Client: My target is from the Pseudomonas DNA translocase FtsK: MDTNKIREQFEAAFVEEMCRRGGEGFRPSVLYSLSQMRPDGDYQHIIESLAWWAWQASSESVHIDDIKPEVAELMQRIKDQEREQLFRAEGFVRGSGRASISALQRHFKIGYGAACRLMERLELSGVVAAPDADGRRRVLPMVAP

My starting design is a 70-residue minibinder: DDEDEEEEFSFEKLMKELLILLIRNPKAIEPVKALLRQLGGSNSYNSIMMLAILDIIAKHVKKKAEEEEQ

The predicted pose of the binder on its target:
């Protein structure tokens, strides 16, 4: 597939996903932004250029070197933070008896989406039950040592 | 290898490395999204674009993998 067709596919996918996330009102701005090329033929927005680069790389089955050490370290820190957050969330839920999204939001000072993801992790780890017919969740007993 | 690490740890380089990770391991999408949410922290246009890019590329990688299995 030639580069022009691959680019057309990328731009169509990019426009649709931006509109899905931000609403149909984004469409004119996204189309305008994609039309703004630098003299070297790359997109004016760095984020669009990165997306185009990744689209091409994933399309061509390119061999990619190992992740740079600083990125690997950052990813490891994120994994550790998530593990610690889950541990703290378990302690909060078991100690307070409160297994609600709003309780997680207030205690950890996080948004609704983050609280929903944290609650899902608590359920998968066996700390809380799935929601009942009323949308309430039970705090599950600890597995005995 | 040298003292330029701080200047090379730019947003562009970070995004490029995260996209490489995602291309090689599509199951990494949730940790990568978590990282970007931490770094961005807001609902700005750039944050929306970054998250959209992750989903676009992950879907594309999955589609290409499915085509190769035919």
């Amino acid at each position: 597939m030639d580069t022009n067709k691959i680019r057309e596919q990328f731009e169509a996918a990019f426009v649709e996903e931006m509109c899905r996330r931000g609403g149909e009102g984004f469409r004119p701005s996204v189309l305008y932004s994609l039309s703004q090329m630098r003299p070297d033929g790359d997109y004016q927005h760095i984020i669009e250029s990165l997306a185009w680069w990744a689209w091409q790389a994933s399309s061509e089955s390119v061999h990619i070197d190992d992740i740079k050490p600083e990125v690997a370290e950052l990813m490891q820190r994120i994994k550790d933070q998530e593990r610690e957050q889950l541990f703290r969330a378990e302690g909060f839920v078991r100690g307070s008896g409160r297994a609600s999204i709003s309780a997680l939001q207030r205690h950890f000072k996080i948004g609704y989406g983050a609280a929903c993801r944290l609650m899902e992790r608590l359920e998968l780890s066996g700390v809380v039950a799935a929601p009942d017919a009323d949308g309430r969740r039970r705090v599950l007993p600890m597995v005995a040592p | 290898d040298d003292e330029d690490e701080e200047e090379e740890f730019s947003f562009e380089k970070l995004m490029k490395e995260l996209l490489i990770l995602l291309i090689r391991n599509p199951k990494a999408i949730e940790p990568v999204k978590a990282l970007l949410r931490q770094l961005g922290g807001s609902n700005s246009y750039n944050s929306i674009m970054m998250l959209a890019i992750l989903d676009i590329i992950a879907k594309h990688v999955k589609k290409k993998a499915e085509e190769e299995e035919q």

What is the site like?

Consultant: It is mostly helical. The target offers hydrophobic side chains, including Ile47, Leu50, Trp53, Trp55, Leu74 and Met75, charged ones such as Glu48 and Lys79, and a loop spanning Ile64 to Lys68. The three-helix starting binder has no reliable pose on it. All structures and binding effects here are computed, not measured.

Client: Can I order Glu12Phe with Ile57Tyr without worrying about losing binding?

Consultant: No, predicted binding drops. Aromatic rings replace an acid in binder helix 1 and a branched hydrophobe in helix 3. Neither design has a dependable pose, so contacts cannot explain the drop.

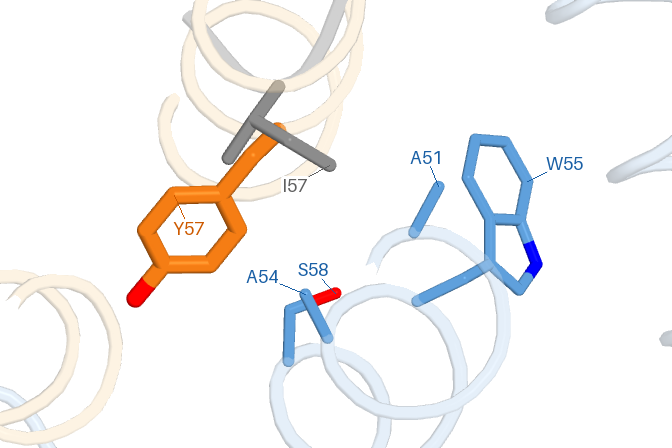
Ile57Tyr is shown with the old side chain gray, the new one orange, and target Ala51, Ala54, Trp55 and Ser58 blue. Each close-up shows one of several predicted models, with close polar atoms joined by dashes; the text follows the consensus of the predictions, so the two can differ.

Client: Briefly: Leu19Trp, Arg24Tyr, Lys59Trp and binding?

Consultant: They impair it, by prediction. Helices 1 and 3 gain bulky rings and lose two positive charges, and the binder still finds no clear placement.

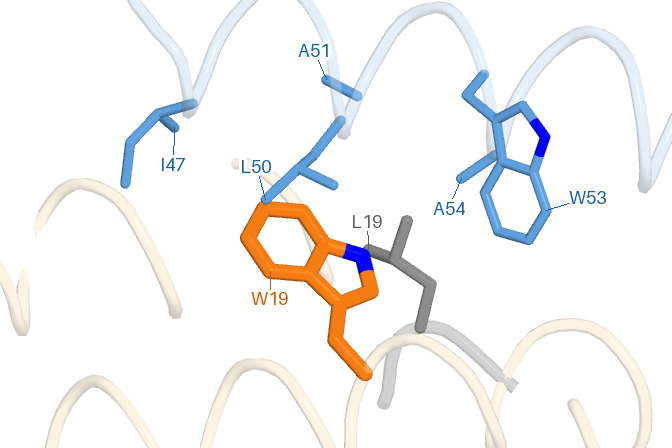
Leu19Trp is shown with target Ile47, Leu50, Trp53 and Ala54.

Client: Tell me what Arg24Lys, Lys33Asp and Leu51Trp do to affinity.

Consultant: They lower predicted affinity. This mutant keeps a positive charge in helix 1, reverses one in helix 2 and enlarges a helix 3 hydrophobe. There is no trustworthy interface to interpret.

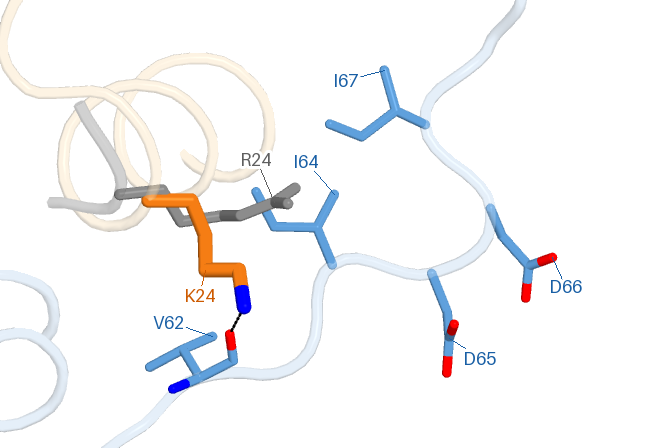
Arg24Lys is shown with target Ile64, Asp65, Asp66 and Ile67.

Client: If the binder carried Met50Phe, Asp55His and Val61Gln, would binding get stronger?

Consultant: No, it is expected to weaken instead. These helix 3 edits add a ring, remove an acid and make a hydrophobic position polar, leaving the pose unresolved. The start remains the running best.

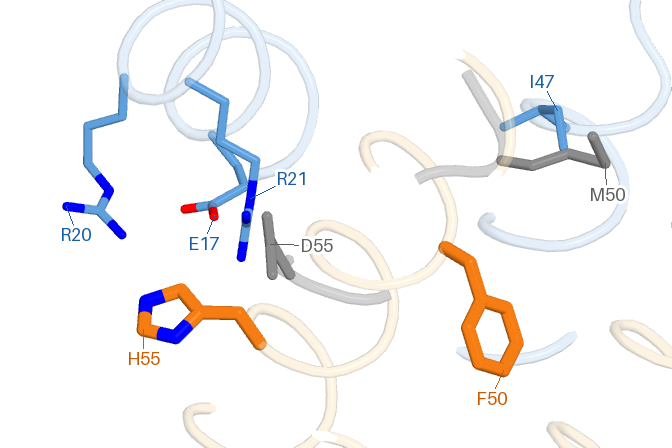
Asp55His and Met50Phe are shown with target Glu17, Arg20, Arg21 and Ile47.

Client: Can I order Leu21Ile with Gln38Glu without risking binding?

Consultant: Yes, predicted binding improves greatly, and this becomes the running best. A defined pose appears: Ile21 in binder helix 1 rests against target Leu74 and Met75, while Glu38 in helix 2 forms a salt bridge with target Lys79. Hydrophobic fit beside a charge pair plausibly settles the binder, though neither edit can be credited alone.

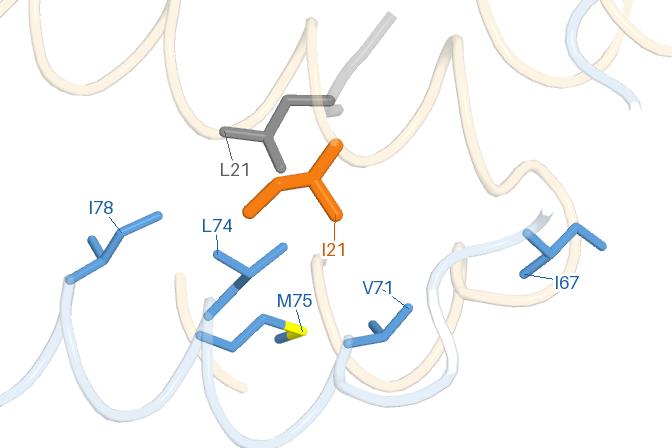
Leu21Ile is shown with target Ile67, Val71, Leu74, Met75 and Ile78.

Client: Briefly: Ile20Lys, Ile48Gln, Met49Arg and binding?

Consultant: They improve predicted binding, and all three carry forward. Binder Ile20 lay against target Trp53. Lysine keeps that contact and reaches the target loop, touching Ile67, pairing with Asp65 and hydrogen bonding to the Asp66 backbone. Its long carbon stem and charged tip seem suited to a ring beside a polar loop.

In helix 3, binder Arg49 keeps methionine's contact with target Ile47 and trades target Met18 for a salt bridge with Glu48. Binder position 48 makes no lasting contact either way. The pose also shifts, which further blurs the credit.

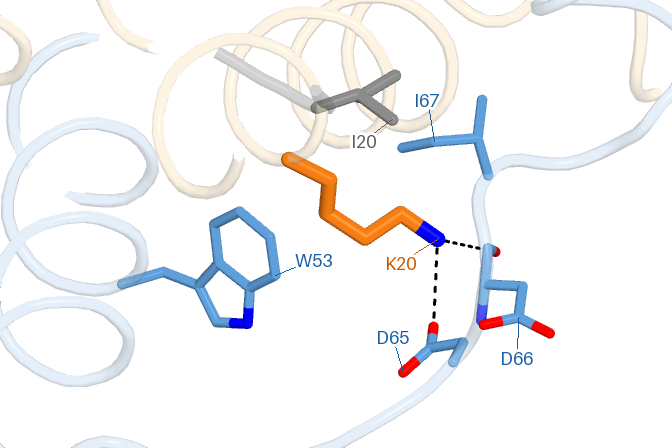
Ile20Lys is shown with target Trp53, Asp65, Asp66 and Ile67.

Client: Tell me what Met15Phe, Ala28Glu and Val61Ala do to affinity.

Consultant: They raise computed affinity, giving a new running best. In helix 1, binder Met15 touched target Leu50, whereas the broader phenylalanine also covers Ile47. Binder loop position 28, previously unengaged, now forms a salt bridge with target Lys79. Binder position 61 only grazes target Ser58, before and after.

Elsewhere, binder Ile23 gains target Trp53, Ala57 and Ile64, while binder Lys20 loses its salt bridge. Wider hydrophobic coverage and the new charge pair may both help.

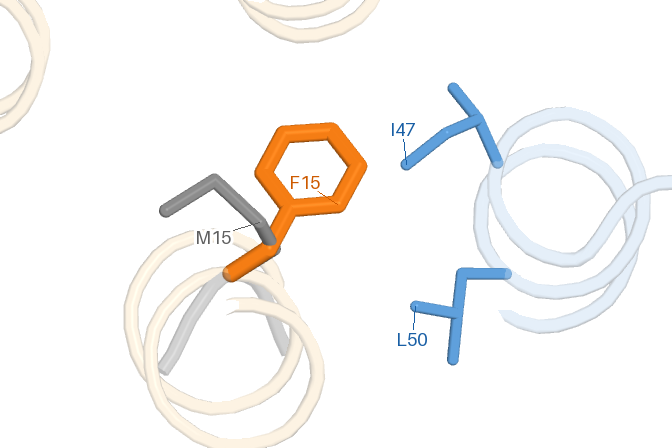
Met15Phe is shown with target Ile47 and Leu50.

Client: If it carried Glu12Asn, Arg24Lys and Pro31Ile, would binding get stronger?

Consultant: No, modelled binding weakens. Binder position 12 still touches target Ile46, and Lys24 preserves arginine's bonds to target Asp66 and the Ile64 backbone. In helix 2, Ile31 adds target Ile78 to proline's contacts with Met75 and Lys79. However, binder Val32 loses target Met75, and binder Ala34 loses target Ile78 and Glu82, suggesting that helix 2 sits less well.

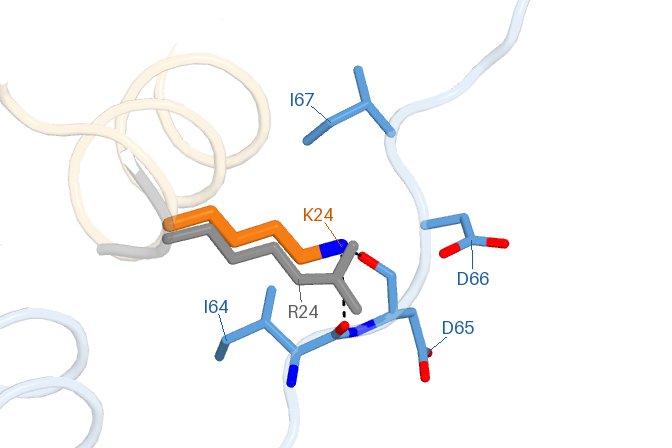
Arg24Lys is shown with target Ile64, Asp65, Asp66 and Ile67.

Client: Can I safely order just Glu12Asn and Pro31Ile?

Consultant: No, binding is again predicted to fall below the running best, so the loss does not require Arg24Lys. Binder Asn12 keeps target Ile46, and binder Ile31 takes over target Ile78 and Glu82 from binder Ala34. Isoleucine may crowd its neighbour away, but the charge removed at position 12 could also matter.

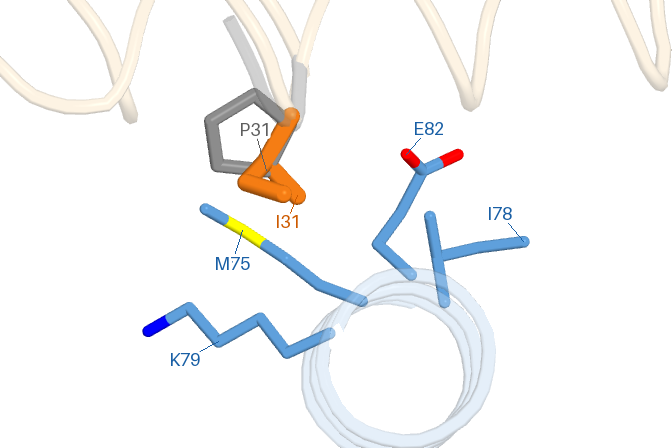
Pro31Ile is shown with target Met75, Ile78, Lys79 and Glu82.

Client: Briefly: Leu35Ala, Asp55Glu and binding?

Consultant: Essentially no predicted effect, so the running best stays. In helix 2, binder Leu35 nestled against target Leu74 and Met75, while alanine only brushes Met75 and Ile78. Binder Asp55 paired with target Arg21 but sat near the like charge of target Glu17. Glutamate gives up both the pairing and that close repulsion, though it touches target Glu17. Binder Gln48 gains a hydrogen bond to target Arg21, so gains may offset losses.

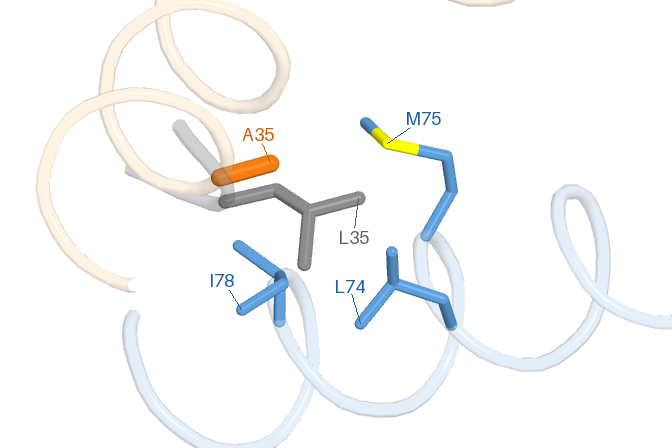
Leu35Ala is shown with target Leu74, Met75 and Ile78.

Client: Tell me what Lys20Gly and Leu35Lys do to affinity.

Consultant: They lower predicted affinity sharply, and the pose becomes unreliable. Glycine removes the side chain that lay along target Trp53 and the loop, and it tends to loosen helices. Binder Lys35 puts a charge where leucine met hydrophobic target Leu74 and Met75. Either could be responsible.

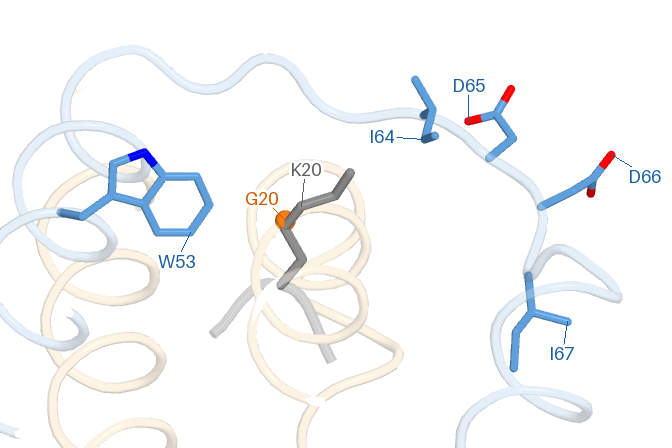
Lys20Gly is shown with target Trp53, Ile64, Asp65, Asp66 and Ile67.

Client: If the binder carried Glu17Val, Arg49Gln and Asp55Glu, would binding get stronger?

Consultant: No, it is predicted to weaken. Binder Val17, in helix 1, keeps target Val71 but loses glutamate's packing and backbone hydrogen bond with target Lys68. Binder Gln49 gains hydrophobic neighbours, but the salt bridge to target Glu48 becomes a hydrogen bond. Binder Glu55 loses target Arg21 and stays near the negative target Glu17. The added packing apparently cannot repay the polar losses.

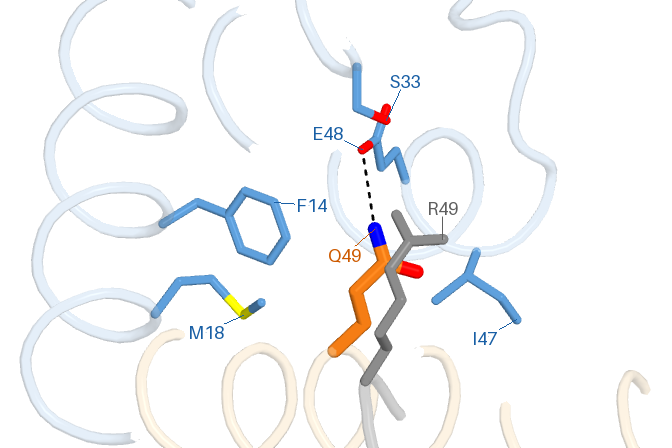
Arg49Gln is shown with target Phe14, Met18, Ile47 and Glu48.

Client: Can I order Phe9Val with Leu35Ala without losing binding?

Consultant: No, expected binding falls steeply, with no credible pose left. Binder Phe9, in a loop, leaned on target Lys68 and Val71, and binder Leu35 on target Leu74 and Met75. Since Leu35Ala was tolerated alongside Asp55Glu, I suspect the lost ring, or the shrinking of both hydrophobes at once.

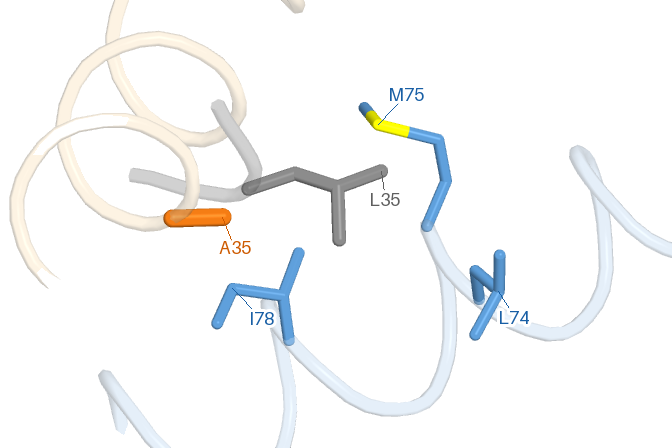
Leu35Ala, laid onto the earlier design's pose, is shown with target Leu74, Met75 and Ile78.

Client: Briefly: Glu17Leu, Asp55Lys and binding?

Consultant: They severely impair predicted binding. Binder Leu17, like valine, keeps target Val71 but loses target Lys68. Binder Lys55 pairs with target Glu17 instead of Arg21, yet approaches the positive target Arg20. That mixed patch can repel either charge, which may compound the lost backbone hydrogen bond.

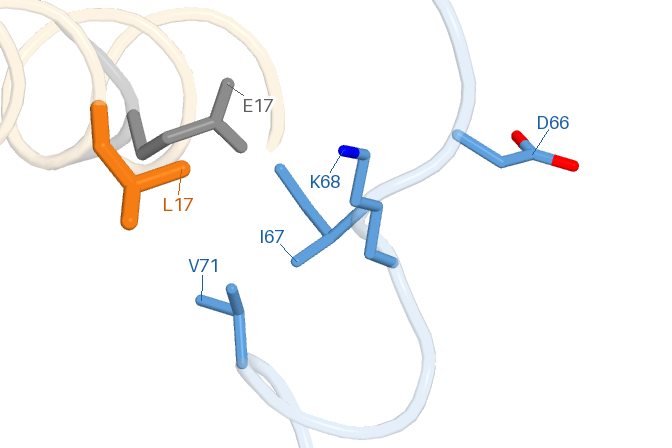
Glu17Leu is shown with target Asp66, Ile67, Lys68 and Val71.

Client: Tell me what Phe15Ala, Ile56Met and Lys64Glu do to affinity.

Consultant: They lower modelled affinity. Binder Ala15 keeps target Leu50 but loses Ile47. In helix 3, Met56 adds target Phe10 and Ala13 to isoleucine's contacts with Phe14, Glu17 and Trp55. Binder Lys64 rested on target Ser59, which glutamate only skims, and binder Glu68 loses its hydrogen bond to target Ser61. These losses may outweigh methionine's longer reach.

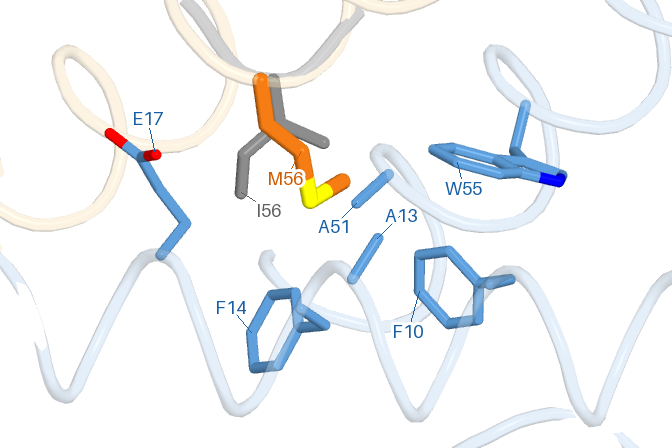
Ile56Met is shown with target Phe10, Ala13, Phe14, Glu17 and Trp55.

Client: If it carried Arg24Ile and Pro31Val, would binding get stronger?

Consultant: No, predicted binding stays about the same, and neither edit is kept. Binder Ile24 exchanges arginine's salt bridge and backbone hydrogen bond for packing against target Ile64 and Ile67. Binder Val31 adds target Ile78 as binder Ala34 loses it. Hydrophobic contact seems able to replace the polar bonds here.

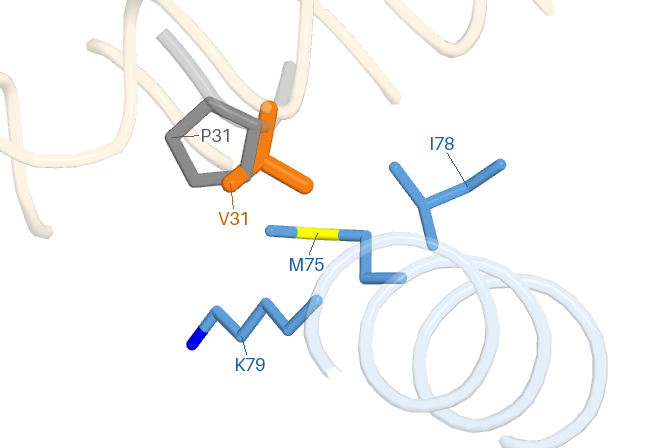
Pro31Val is shown with target Met75, Ile78 and Lys79.

Client: Which design is best overall?

Consultant: The one carrying Met15Phe, Ile20Lys, Leu21Ile, Ala28Glu, Gln38Glu, Ile48Gln, Met49Arg and Val61Ala. It has a confidently modelled interface and far better predicted binding than the start: DDEDEEEEFSFEKLFKELLKILIRNPKEIEPVKALLRELGGSNSYNSQRMLAILDIIAKHAKKKAEEEEQ

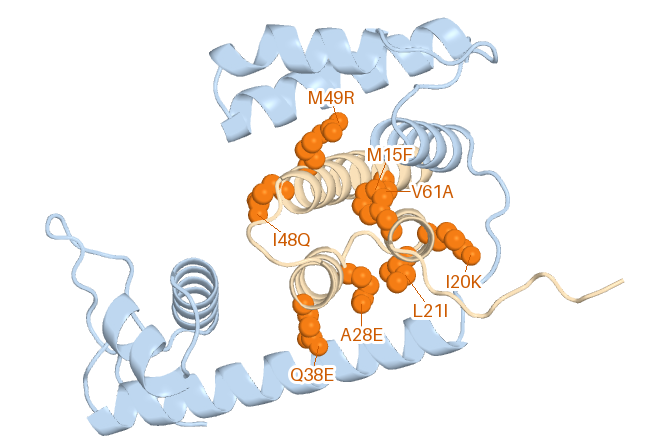
The final complex shows the target pale blue, the binder pale orange, and side chains that differ from the start as orange spheres.

Client: What does this target want from a binder?

Consultant: The predictions favor broad hydrophobic contact edged with polar bonds. That means aromatic rings at binder positions 9 and 15, against target Val71 and Ile47 respectively, and branched hydrophobes at 21 and 23, against target Met75 and Trp53. Binder Ile53, Ile56 and Ile57 cover the target surface around Phe14 and Trp55.

Around these, they favor binder Lys20 and Glu17 bonding to the target loop's backbone, an acid at binder position 28 for target Lys79, and a base at 49 for target Glu48. Binder positions 24, 31, 35 and 55 show some latitude, depending on accompanying edits.

They disfavor mutants that shrink binder Phe9 or Phe15, make position 17 hydrophobic, or place glycine at 20, isoleucine at 31, or lysine at 35 or 55. Because the edits came in groups, each single-position preference remains an inference.